# A nanobody against the glucose-specific EIIA component

We start with a 112-residue nanobody, modelled with all three CDR loops resting on the glucose-specific EIIA component of the bacterial PTS system. Every structure and binding outcome here comes from computation, and none has been measured.

The target sequence: MSETLILKAPVSGVVYPLERVPDPVFAQKLVGDGLSVDPTDSCLRAPCAGEVIHVHPASHALTLRTAEGVEVLMHIGIDTVSMKGAGFTPRVKAGDRVETGAPLIDFDLDAVATQAKSLLTQIIITSL

The starting nanobody: EVQLVESGGGLVQAGGSLRLSCVASGITPDFYVMAWYRQPPGNERDWVATIEGQRTKYADSVKGRFTVSRDNAKNTLYLQMNSLEPEDTATYYCWDVLNRIWGQGTLVTVSS

Numbering runs sequentially along each chain, without an antibody scheme. In CDR1, D30 and Y32 sit around the target's H54. CDR2 meets target L30 and V31, and places both E52 and R55 near the acidic target residue E71. In CDR3, V97 touches target V25 and F26, L98 and N99 meet target H56, and R100 forms salt bridges with target D23 and D79.

This design is the current lead, our point of comparison until a mutant improves on it.

## D30->G, Y32->F, R55->V and K57->Y

Together, D30->G, Y32->F, R55->V and K57->Y have a strongly negative predicted effect. They remove the aspartate that hydrogen-bonds to target H54 and the arginine that pairs with target E71. The mutant cannot be placed reliably, so we cannot see what, if anything, replaces those contacts.

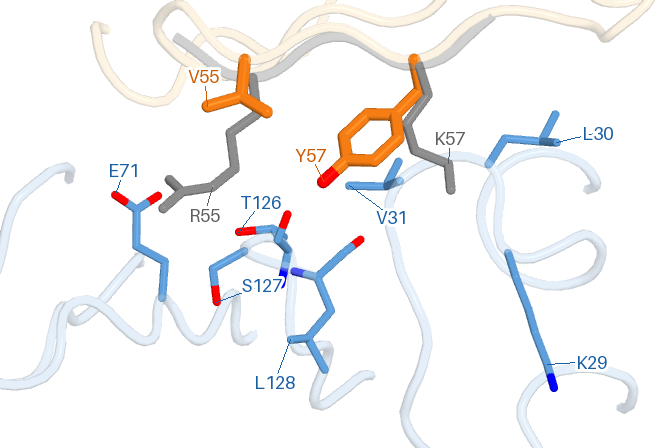
K57->Y and R55->V are overlaid on the earlier pose near target L30 and E71, with old side chains gray, new ones orange and target residues blue. Only one of the repeated predictions is pictured each time, with dashes for its possible hydrogen bonds; some don't hold up in repeat predictions, and the text doesn't count them.

## D30->Y, Y32->Q, T50->R and N99->T

The calculation heavily disfavors D30->Y, Y32->Q, T50->R and N99->T, and finds no dependable binding arrangement. In the current lead, the small T50 hydrogen-bonds to the backbone of target L30. Arginine might crowd that spot, but the binder's contacts around target H54 and H56 are at stake too.

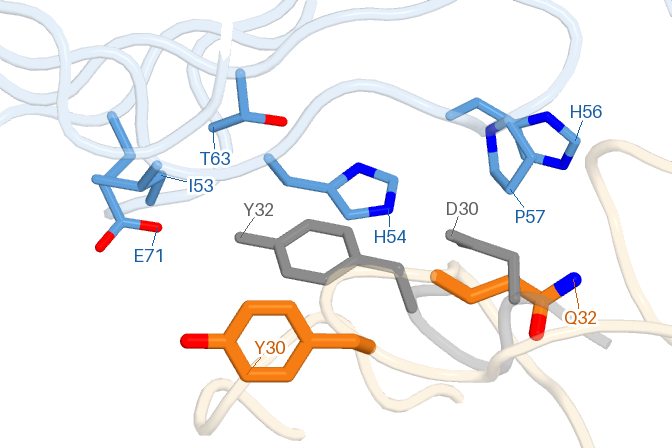
D30->Y and Y32->Q are laid onto the earlier pose beside target H54, H56 and T63.

## D30->T, R55->I, K57->P and L98->G

With D30->T, R55->I, K57->P and L98->G, the predicted effect is large and negative. Glycine gives up the leucine side chain lying against target H56 and A61, and proline may distort CDR2. These remain guesses, because the mutant's placement is uncertain.

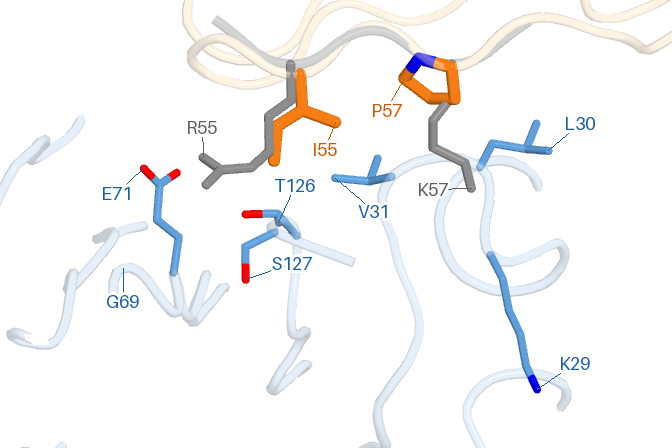
R55->I and K57->P appear on the earlier pose near target L30, E71 and S127.

## V97->I

The single mutation V97->I is disfavored by the calculation. Valine rests against target V25 and F26, and isoleucine is similarly hydrophobic and only one carbon larger. With no trustworthy structure for the mutant, contacts cannot explain the loss.

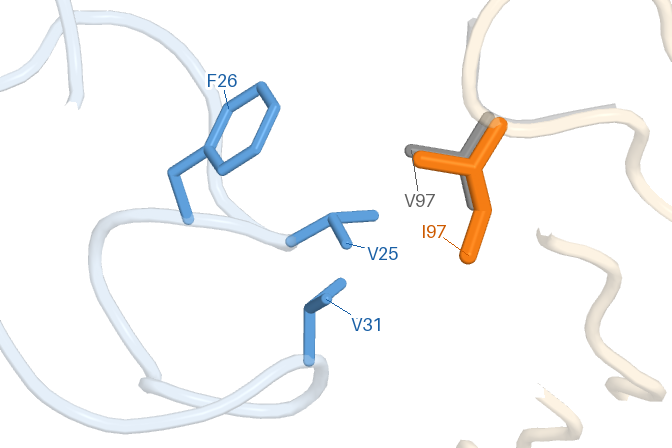
V97->I is shown with target V25, F26 and V31.

## Y32->S, T50->Y, L98->Y and R100->Y

Now take Y32->S, T50->Y, L98->Y and R100->Y: the predicted effect is strongly negative. Bulky rings replace smaller contact residues at binder positions 50 and 98, and the charge facing target D23 and D79 disappears. Any of this could matter, and no clear docking emerges. The starting design remains the current lead.

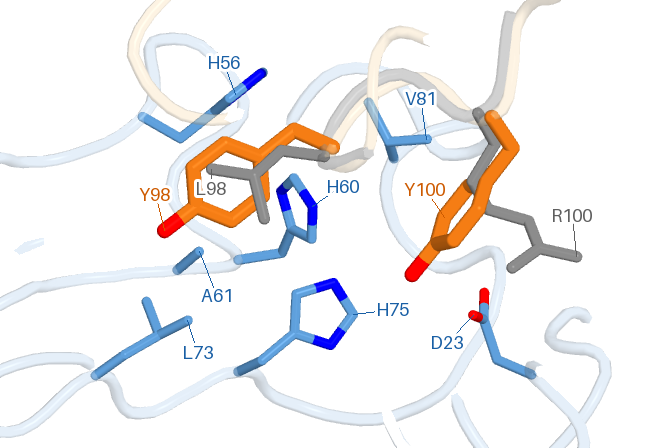
R100->Y and L98->Y are superimposed on the earlier pose near target D23, H56, A61 and V81.

## K57->R

K57->R has a positive predicted effect. Where lysine touches target L30, arginine lies against target V31 and hydrogen-bonds to the backbone of target L128. Nearby, binder R55 stops packing against target E71. Since the charge is unchanged, the benefit probably comes from arginine's reach and its broad, hydrogen-donating tip. We carry R57 forward.

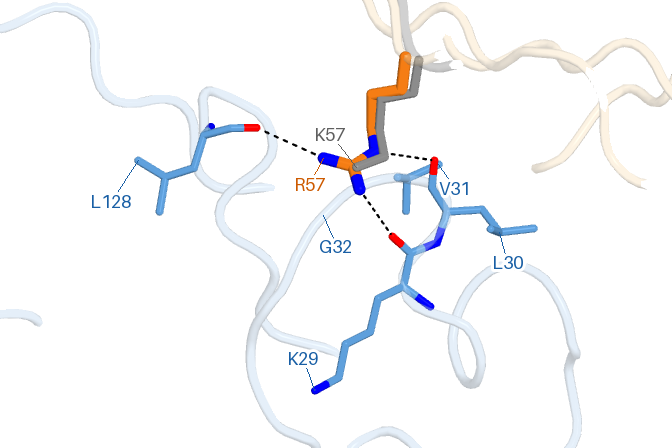
K57->R is shown among target L30, V31, G32 and L128.

## T28->L

For T28->L, the predicted effect is about neutral. Threonine touches target P57, whereas leucine finds no lasting partner, suggesting that this contact contributes little. The current lead keeps T28.

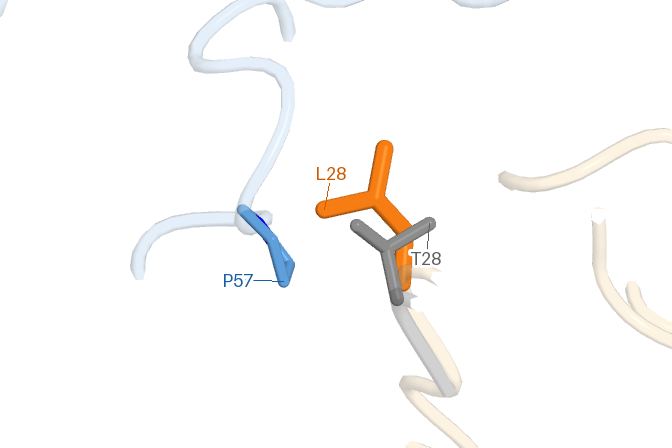
T28->L is shown beside target P57.

## V97->I in the R57 background

Made on the current lead, V97->I has a negative predicted effect. Both side chains touch target V25, but neighbouring binder L98 loses its backbone hydrogen bond to target H60. Perhaps the extra bulk nudges CDR3 in this background. The mutation is set aside.

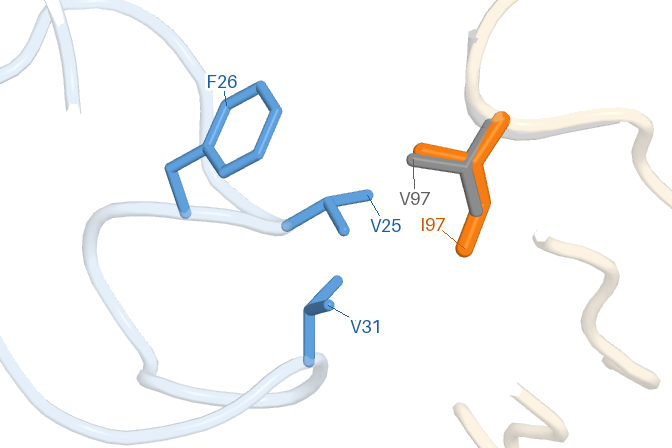
V97->I appears next to target V25, F26 and V31.

## R100->I

R100->I is strongly disfavored by the calculation, and the nanobody no longer has a well-defined position. Isoleucine could in principle replace arginine's contact with target V81, but it cannot form the salt bridges to target D23 and D79. As this is the only mutation, it gives good reason to infer that R100 is an anchor.

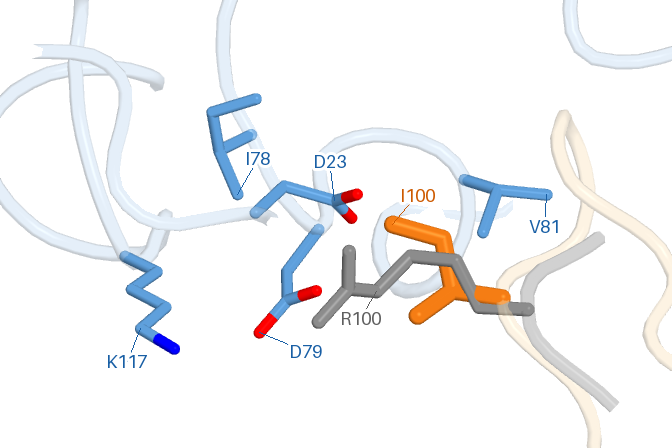
R100->I is shown with target D23, D79, V81 and K117.

## E52->A and V97->I

The calculation favors the pair E52->A and V97->I, and both enter the current lead. Alanine gives up a hydrogen bond to target T126 while still touching it, and removes a negative charge from beside target E71. Binder Y32 now hydrogen-bonds to that glutamate and reaches target I53, while binder I97 touches target V31 as well as V25.

Recall that V97->I alone is disfavored on the same background. E52->A therefore makes the difference, plausibly because relieving charge repulsion is worth more than the lost hydrogen bond. Whether isoleucine helps once alanine is present remains open.

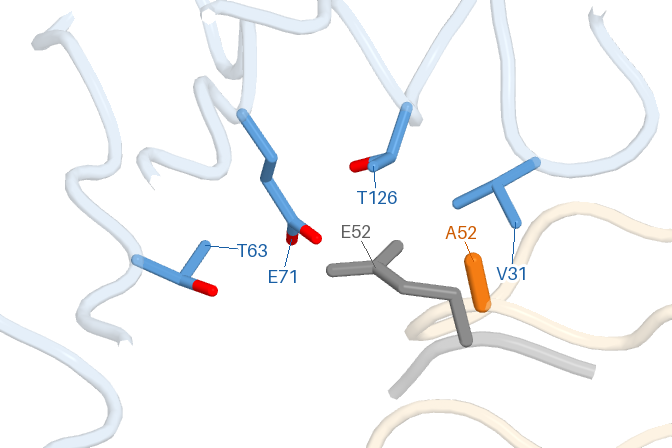
E52->A is shown near target V31, E71 and T126.

## N99->S

The predicted effect of N99->S is positive, so serine is carried forward. It preserves asparagine's hydrogen bond to target H56, and binder L98 gains contact with target L73. A shorter polar side chain may let the loop settle closer to that hydrophobic surface.

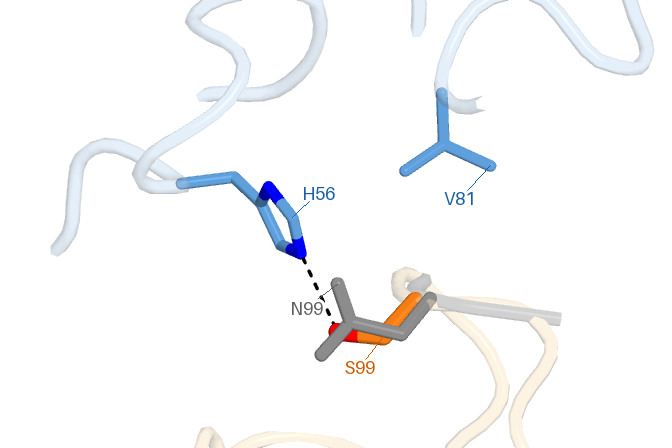
N99->S is shown with target H56 and V81.

## Y32->F, G53->D, L98->G and S99->N

Combining Y32->F, G53->D, L98->G and S99->N gives a large negative predicted effect. The nanobody shifts, and its D53 hydrogen-bonds to target H54 and T63. Meanwhile, binder positions 98 and 99 leave target H56 and merely graze the area around target D79 and V81, and binder D30 loses its bond to target H54. The new contacts apparently cannot repay the disruption, and we keep the current lead.

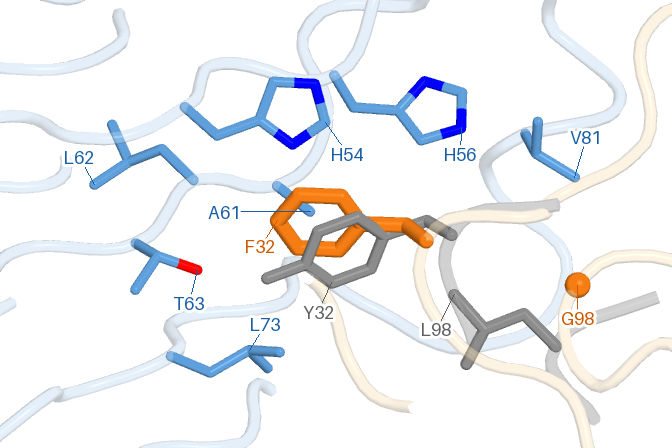
Y32->F and L98->G are shown near target H54, H56, A61 and L73, with the old binder laid onto the new pose.

## T28->G, Y32->F, Q54->S and R55->G

The mutant carrying T28->G, Y32->F, Q54->S and R55->G is favored by the calculation and becomes the current lead. F32 retains the ring's contacts with target I53, H54 and T63, but lacks the hydroxyl that bonds to target E71. Binder S54 now hydrogen-bonds to E71, where glutamine has no stable contact.

G55 surrenders most of arginine's contact with target T126 through L128, binder R57 gains target G32, and binder position 28 stays clear of the target. Handing E71 over to serine may help, but we cannot credit any one mutation.

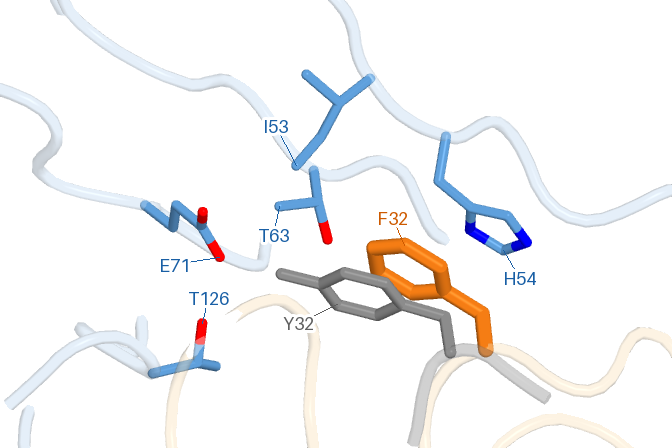
Y32->F is shown against target I53, H54, T63 and E71.

## D30->L, F32->Y, R57->Q and L98->Y

D30->L, F32->Y, R57->Q and L98->Y are, as a set, heavily disfavored by the calculation. Y32 bonds to target E71, but binder position 30 loses its hydrogen bonds to target H54 and H56, and position 57 loses those to the backbone of target V31 and T126. Binder Y98 reaches target H75 while giving up L73 and the backbone bond to H60. The widespread loss of hydrogen bonds is a likely cause.

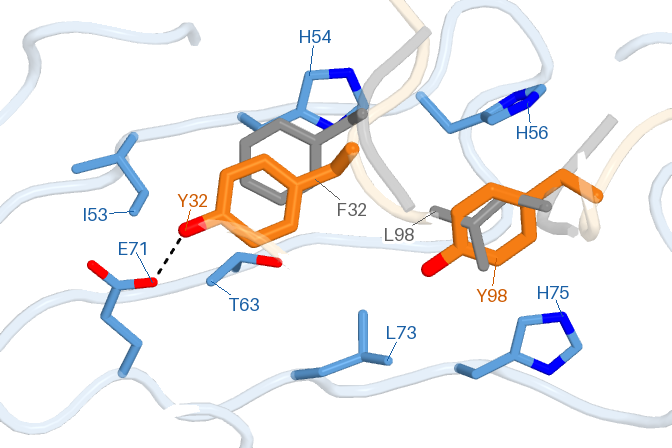
L98->Y and F32->Y are shown with target H54, H56, E71, L73 and H75.

## F32->Y

On its own, F32->Y leaves the prediction essentially unchanged. Tyrosine still lies against target H54 and T63, although contact with I53 lapses, as does binder D30's bond to target H56. Either ring seems to serve, so the earlier gain probably owes little to Y32->F. The current lead keeps F32.

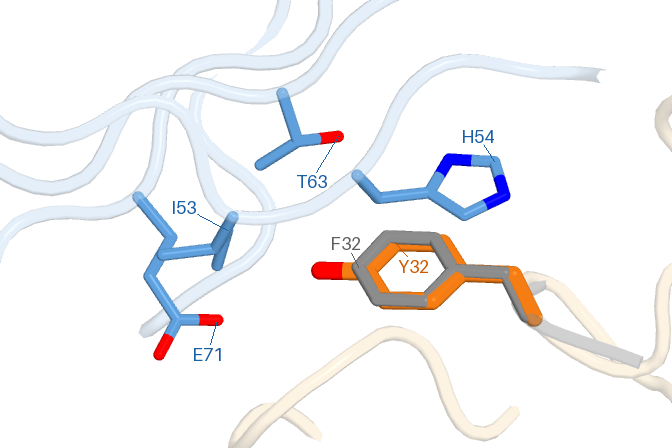
F32->Y appears beside target I53, H54, T63 and E71.

## D30->F, F32->L, A52->S and R100->N

For D30->F, F32->L, A52->S and R100->N, the predicted effect is negative. Binder S52 adds a hydrogen bond to the backbone of target V31, and binder L32 still meets target H54 and T63. However, F30 loses aspartate's bonds to the target histidines, and N100 cannot form salt bridges with target D23 and D79. Those losses probably outweigh the gain.

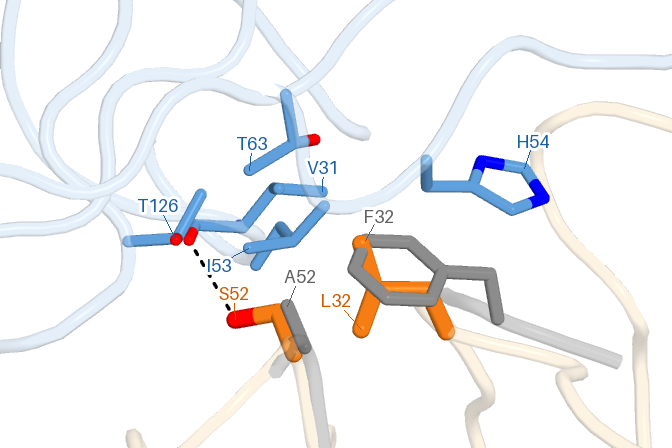
F32->L and A52->S are shown near target V31, H54, T63 and T126.

## What this target wants from a binder

The best design overall carries T28->G, Y32->F, E52->A, Q54->S, R55->G, K57->R, V97->I and N99->S. The calculation strongly favors it over the start and models its interface with confidence.

Its sequence: EVQLVESGGGLVQAGGSLRLSCVASGIGPDFFVMAWYRQPPGNERDWVATIAGSGTRYADSVKGRFTVSRDNAKNTLYLQMNSLEPEDTATYYCWDILSRIWGQGTLVTVSS

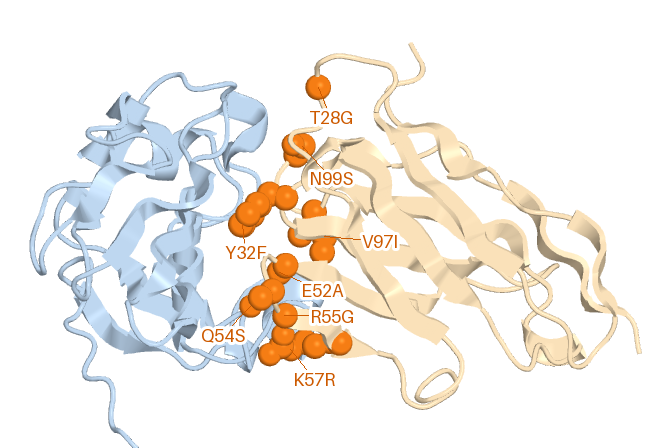
The whole final complex shows the target in pale blue, the binder in pale orange and side chains that differ from the start as orange spheres.

In CDR3, the predictions favor arginine at 100, facing target D23 and D79, and a small hydrogen-bonding serine at 99, facing target H56. Leucine at 98 fits against target H56, A61 and L73, while binder W95 and I97 cover target V25. Isoleucine at 97 is favored only in company with E52->A.

In CDR2, they favor arginine at 57, donating hydrogen bonds to the target backbone, and a small, uncharged residue at 52. Target E71 can be met by a neutral partner such as binder S54. Binder T50 and framework W47 cover target L30.

In CDR1, the favored designs keep aspartate at 30 beside target H54 and H56, and either phenylalanine or tyrosine at 32 against target H54 and T63.

The predictions argue against placing a negative charge at binder position 52, next to target E71, or giving up binder R100. Mutants replacing binder D30, T50 or L98 are consistently disfavored too, although each carries other mutations, so the case for preserving those residues is less direct.